# Mutating a nanobody against methylmalonyl-CoA epimerase

The target is a bacterial methylmalonyl-CoA epimerase, an enzyme that interconverts two stereoisomers of methylmalonyl-CoA. The site is one face of a helix near its N-terminus, plus neighboring strands and loops.

Target sequence: MNLTLHHIGVLVKSIPESAAFYLQMGYELRSQIIHDPTQTAYVQFLKLPTDRSYLELISPDRPDGRLNNALQKGGGLNHVCYSTNDIDGCSAWLRDTGFFLIAEPVAAVAFDGRRVAWFRGRDRLLVELVEAGSEGAL

Starting nanobody: QVQLVESGGGLVQPGGSLRLSCAASRSVSDFYYMGWYRQAPGKERESVASHTSSGSTNYADSVKGRFTISRDNAKNTVYLQMNSLKPEDTAVYYCTTLGAEQDGLSWGQGTQVTVSS

In silico complex, binder last:
Amino acid sequence: MNLTLHHIGVLVKSIPESAAFYLQMGYELRSQIIHDPTQTAYVQFLKLPTDRSYLELISPDRPDGRLNNALQKGGGLNHVCYSTNDIDGCSAWLRDTGFFLIAEPVAAVAFDGRRVAWFRGRDRLLVELVEAGSEGAL
Amino acid sequence: QVQLVESGGGLVQPGGSLRLSCAASRSVSDFYYMGWYRQAPGKERESVASHTSSGSTNYADSVKGRFTISRDNAKNTVYLQMNSLKPEDTAVYYCTTLGAEQDGLSWGQGTQVTVSS
Repeated sequence: MNLTLHHIGVLVKSIPESAAFYLQMGYELRSQIIHDPTQTAYVQFLKLPTDRSYLELISPDRPDGRLNNALQKGGGLNHVCYSTNDIDGCSAWLRDTGFFLIAEPVAAVAFDGRRVAWFRGRDRLLVELVEAGSEGAL
Repeated sequence: QVQLVESGGGLVQPGGSLRLSCAASRSVSDFYYMGWYRQAPGKERESVASHTSSGSTNYADSVKGRFTISRDNAKNTVYLQMNSLKPEDTAVYYCTTLGAEQDGLSWGQGTQVTVSS
């Protein structure tokens, strides 16, 4: 099983306001703001030029729901995402090793239909899997 | 859509000064981020100076102490004061902003700065 850290998700109140500070830290914007209604979120990807992984800024797309509840509790570090060439196999392995399935693999807008899956670890770590993209893709 | 127009570039001798201006089509008080980038021939675009709505200011190490970013809200203008100019400061300088309802950075068309004896 080969996993690569794809991104760290950070839950914020305002994506453009938060992005301003990351730009000063040397991050580059690597996407526009993307609305994914299935994930109930707006997202934007940023990257330090020397990093292999992204920072994903996330804000809720609606005033009620799990992301808004988490934001009311302070937001911040929300999840880690790993890229995989075998999302179904990795998902099965996570379930067998004590991760709790939150969401089966489903197509994601941010990744042009590449599937994502969600798990909760026994240490409360929120884990996302994403299907590996071609070179140059998010 | 935000329109940005840079001016004030030109040819200057080493040790000289220039002040770049960036006129914005919206109030500069509305931006979360305002910045200057530059691109020299054959090089990637790099950040030079930036200012956030919270008052944070940042400079590239190569320009610290020589360049100053500022704004004039009454004129909807962002400035870059460039002092003690060096040949390595030769580049096209771009103004950029990020504000509410923007999906990404807005950019001007650039102004040429040439530092040559």

Both chains are numbered sequentially, with no antibody scheme. The target's helix presents Pro16, Glu17, Ala20, Phe21, Leu23 and Gln24, with Leu29, Gln32, Ile33 and Gln44 nearby. All structures and binding outcomes here are computed predictions, with no experiments behind them. Each design mutates the baseline, meaning the best nanobody so far.

## Y32L

Of the two, the baseline and the Y32L variant, the baseline is predicted to be the far better binder. Tyr32 in the nanobody's CDR1 rests against the target's Pro16 and Glu17, while the leucine version has no reliable modelled pose. Aromatic rings stack well on proline, and a branched side chain may be a poor substitute.

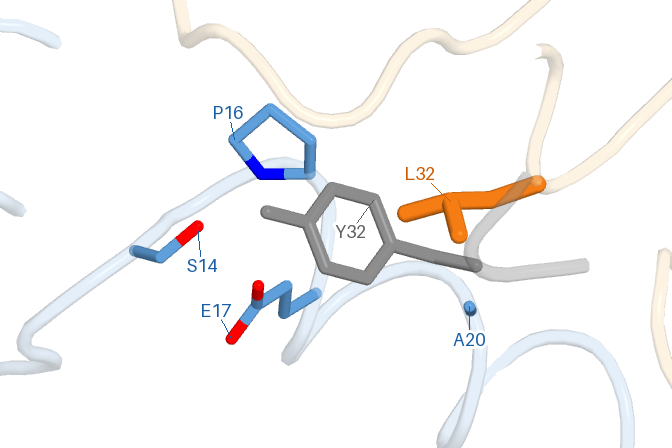
Y32L near the target's Pro16 and Glu17, with the old side chain gray, the new one orange and target residues blue. Only one of the repeated predictions is pictured each time, with dashes for its possible hydrogen bonds; the description keeps to bonds found in a majority of the models.

## T57H

With T57H, predicted binding is essentially unaffected. Threonine and histidine at this CDR2 position both just graze the target's Gln24, so the ring seems to add nothing. The baseline keeps Thr57.

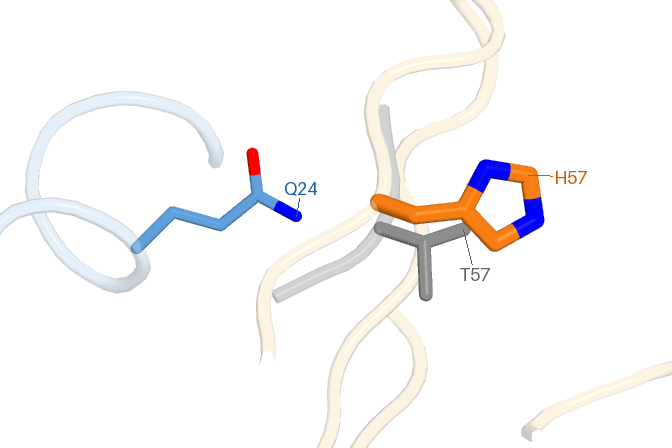
T57H beside the target's Gln24.

## S50A

S50A on this target is a probable impairment, and a large one. Ser50 in CDR2 hydrogen-bonds to the target's Gln24 through both backbone and side chain. Alanine removes only the hydroxyl, yet the complex no longer settles convincingly, suggesting that this group helps anchor it.

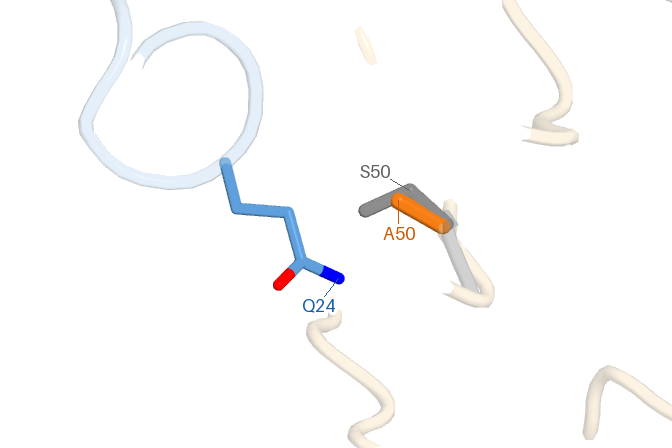
S50A overlaid on the earlier design's pose, with the target's Gln24.

## S56N

S56N is a predicted gain for binding and enters the baseline. Ser56 in CDR2 also reaches the target's Gln24 with backbone and side-chain hydrogen bonds. Asparagine keeps only the backbone bond, so the contacts don't explain the gain, though this hydroxyl appears dispensable.

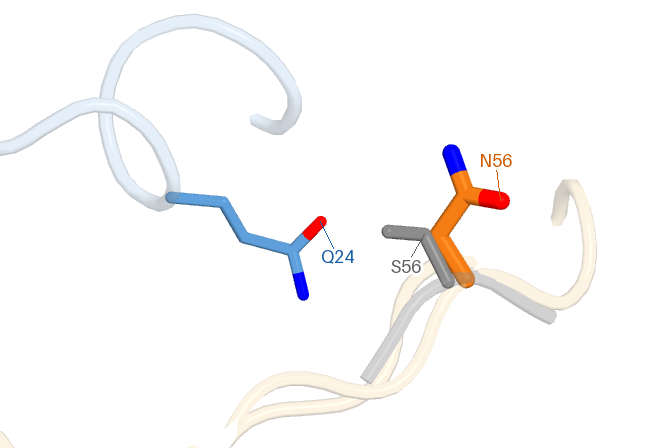
S56N next to the target's Gln24.

## Y33F

The computed effect of Y33F on binding is neutral, so Tyr33 stays. Either ring at this CDR1 position lies against the target's Ala20 and Leu23. That nonpolar patch seems to have little use for tyrosine's hydroxyl.

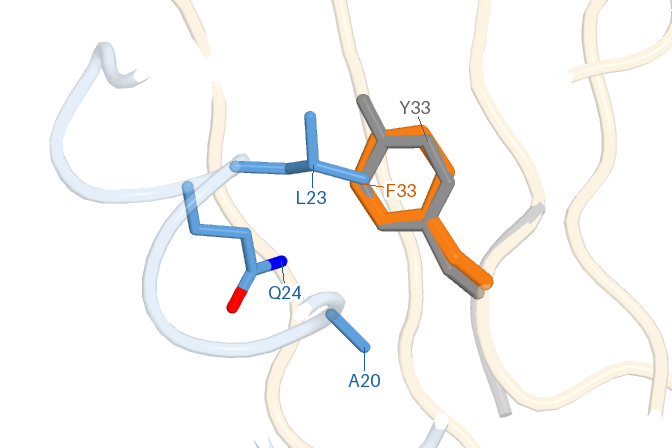
Y33F with the target's Ala20, Leu23 and Gln24.

## L105V

With L105V, predicted binding goes down sharply. Leu105 in CDR3 nestles against the target's Leu23 and Leu29, whereas the valine variant cannot be placed with confidence. Valine is hydrophobic too, but it is one carbon shorter and may not reach this pair.

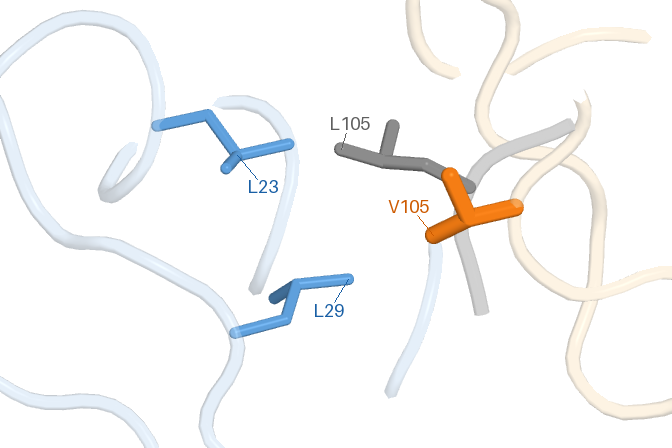
L105V superimposed on the earlier pose, near the target's Leu23 and Leu29.

## Y32N

Between the baseline and Y32N, the prediction strongly favors the baseline. Tyrosine's contact with the target's Pro16 and Glu17 gives way to an uncertain pose. A small polar amide probably cannot cover the proline as a ring does.

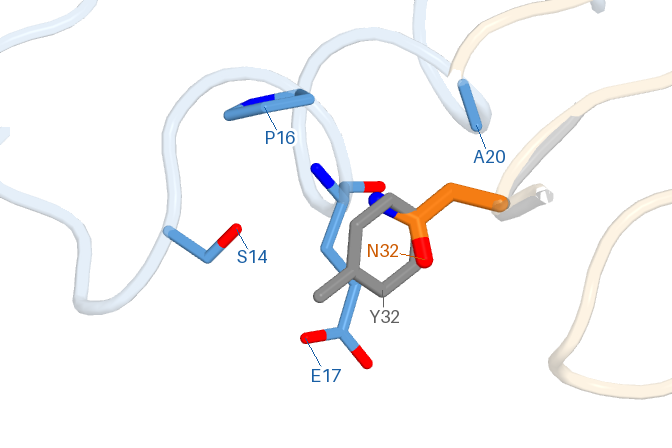
Y32N laid onto the earlier pose, by the target's Pro16 and Glu17.

## Y33T/T52I

Under Y33T/T52I, modelled binding suffers badly. In the baseline, Tyr33 covers the target's Ala20 and Leu23, and Thr52 in CDR2 touches its Ala20 and Gln24. The double mutant finds no dependable pose. Losing the ring could leave the patch uncovered, but this design cannot separate the two mutations.

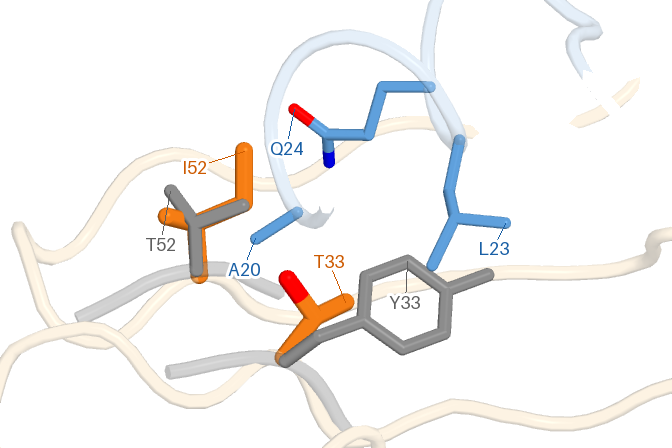
Y33T/T52I overlaid on the earlier pose, with the target's Ala20, Leu23 and Gln24.

## Y32D

Y32D is a probable impairment, by a wide margin, and leaves the pose unresolved. It removes the ring that lies on the target's Pro16 and Glu17. Aspartate's negative charge might also repel Glu17, although uncharged replacements fare poorly too.

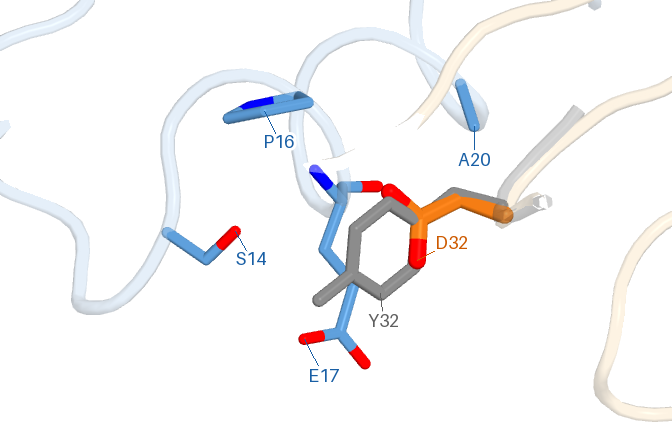
Y32D placed on the earlier pose, near the target's Pro16 and Glu17.

## T57L

T57L is a predicted loss for binding. Leucine, like threonine, only brushes the target's Gln24, so the contacts leave the drop unexplained. Since histidine is tolerated here, size alone is an unlikely cause.

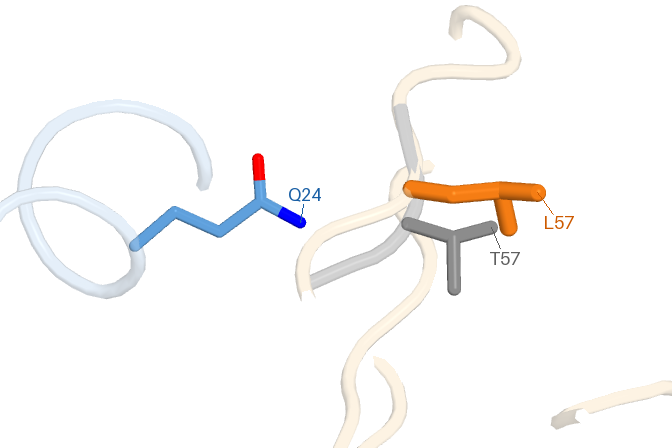
T57L alongside the target's Gln24.

## Y32L, with Asn56 present

The predicted effect of Y32L on the current baseline is strongly detrimental. Once more, replacing the tyrosine on the target's Pro16 and Glu17 leaves no trustworthy pose. Asn56 does not appear to compensate.

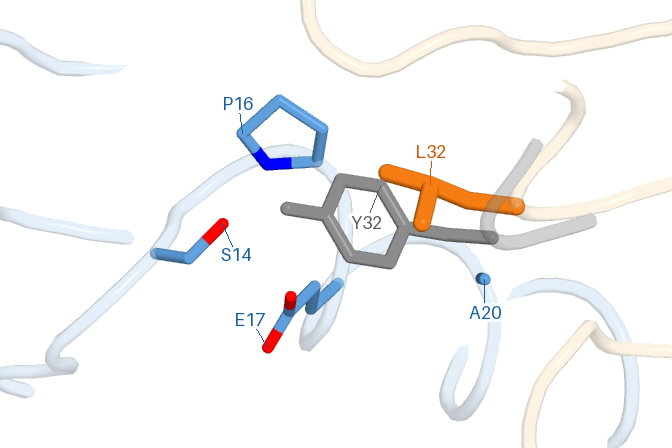
Y32L beside the target's Ser14, Pro16, Glu17 and Ala20.

## Y33F/T52I

With Y33F/T52I, predicted binding goes up, and both mutations join the baseline. The contact partners are unchanged: Phe33 meets the target's Ala20 and Leu23, and Ile52 meets its Ala20 and Gln24.

Y33F alone is neutral, which points to Ile52, by itself or together with Phe33. Isoleucine keeps threonine's branching but trades the hydroxyl for more hydrocarbon, plausibly a better match for Ala20. The result also makes the missing ring the likelier problem in Y33T/T52I.

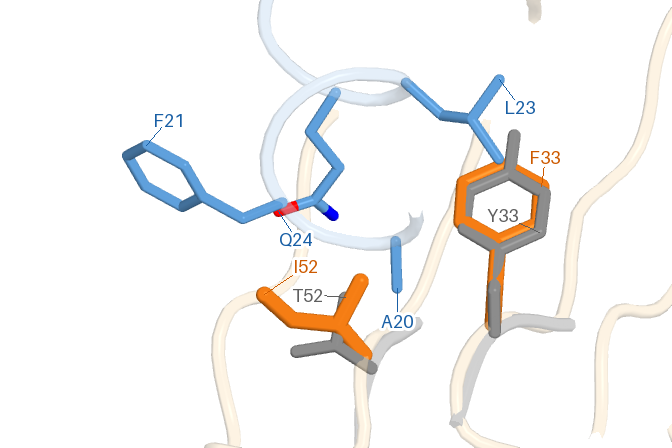
Y33F/T52I with the target's Ala20, Phe21, Leu23 and Gln24.

## Y32R

Of the baseline and Y32R, the baseline is expected to bind far better. Arginine could in principle pair with the target's Glu17, but no credible pose emerges. As with the other replacements, the likely cost is losing tyrosine's flat face against Pro16 and Glu17.

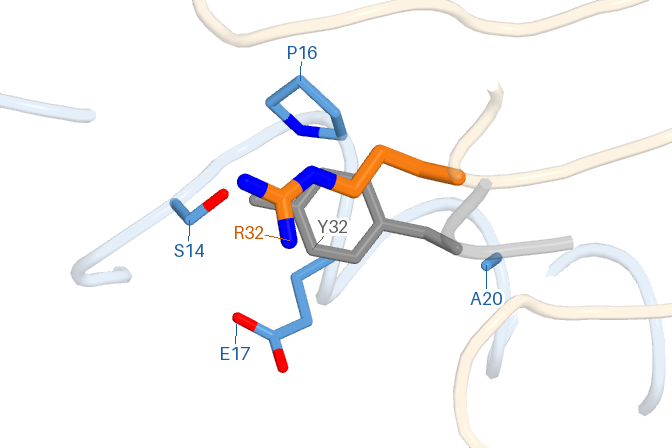
Y32R near the target's Pro16 and Glu17.

## S50N

As for S50N, predicted binding suffers heavily. Serine's two hydrogen bonds to the target's Gln24 vanish, and asparagine makes only glancing contact. The nanobody's Leu105 also loses its hold on the target's Leu23, hinting at a shift across the interface. Polarity alone seems insufficient here.

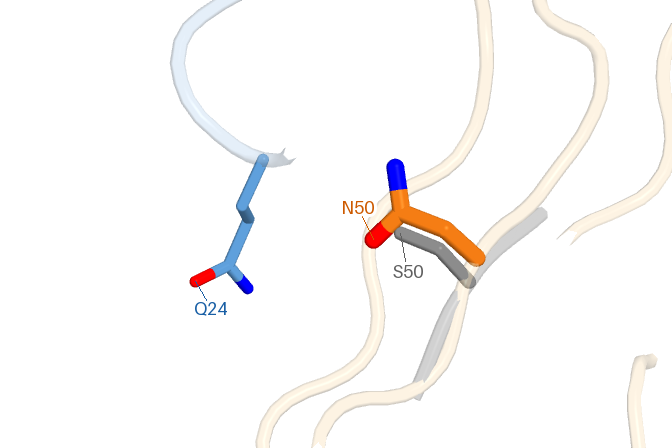
S50N next to the target's Gln24.

## S50L

S50L is a probable impairment, and a severe one, with no well-defined pose. Leucine's side chain cannot hydrogen-bond to the target's Gln24. With alanine and asparagine also faring badly, the position seems to need serine's short, precisely placed hydroxyl.

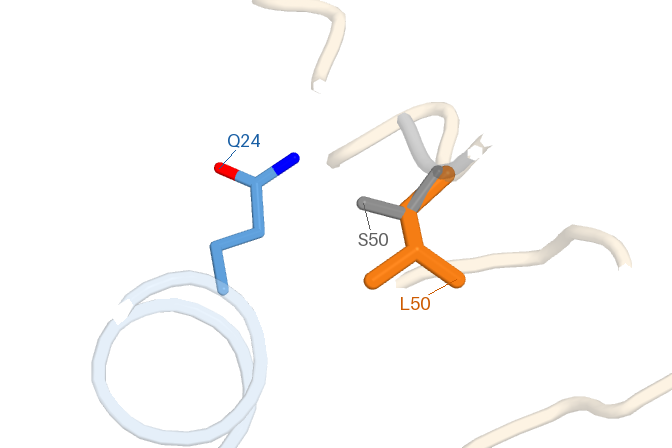
S50L superimposed on the earlier pose, with the target's Gln24.

## D103L

D103L is a predicted gain for binding and is carried forward. Asp103 in CDR3 leans on the target's Gln32, while its backbone hydrogen-bonds to the backbone of Ile33 and to Gln44. Leucine keeps all of this and also packs against Ile33. Since those bonds come from the main chain, the side chain seems free to swap a charge for hydrophobic contact.

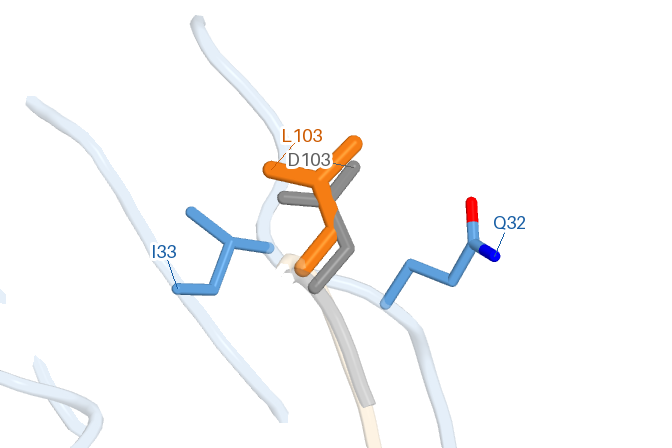
D103L with the target's Gln32 and Ile33.

## What this target wants

The best design combines Y33F, T52I, S56N and D103L. It is predicted to bind far better than the starting nanobody, with moderate confidence in its modelled interface.

Final nanobody: QVQLVESGGGLVQPGGSLRLSCAASRSVSDFYFMGWYRQAPGKERESVASHISSGNTNYADSVKGRFTISRDNAKNTVYLQMNSLKPEDTAVYYCTTLGAEQLGLSWGQGTQVTVSS

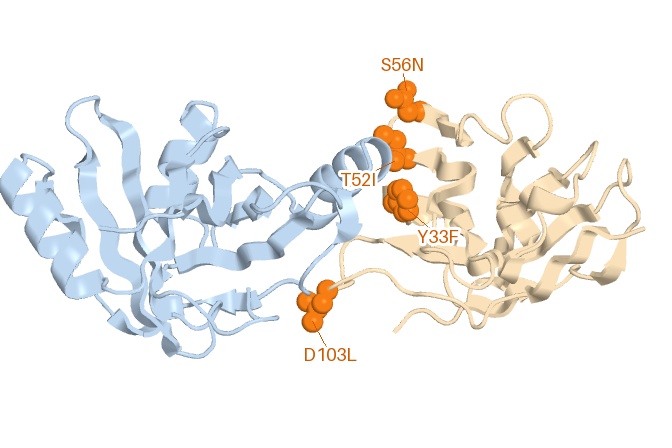
The final complex, with the target pale blue, the nanobody pale orange and the mutated side chains as orange spheres.

In CDR1, the predictions favor aromatic rings along the target's helix: Tyr32 over Pro16 and Glu17, and either tyrosine or phenylalanine at 33 over Ala20 and Leu23.

In CDR2, they favor Ser50 as the hydrogen-bonding partner of the target's Gln24, with Asn56 adding a backbone bond. Alongside Phe33 they prefer hydrophobic Ile52, which in the final model touches the target's Ala20, Phe21 and Gln24.

In CDR3, they favor leucines: Leu103 on the target's Gln32 and Ile33, with its backbone bonds intact, and Leu105 on Leu23 and Leu29. The nanobody's Leu98 and Asn58 also touch the target, at Pro16 and Gln24 respectively, but remain untested.

The predictions argue against removing either CDR1 ring, replacing Ser50, shortening Leu105 or putting leucine at the nanobody's position 57.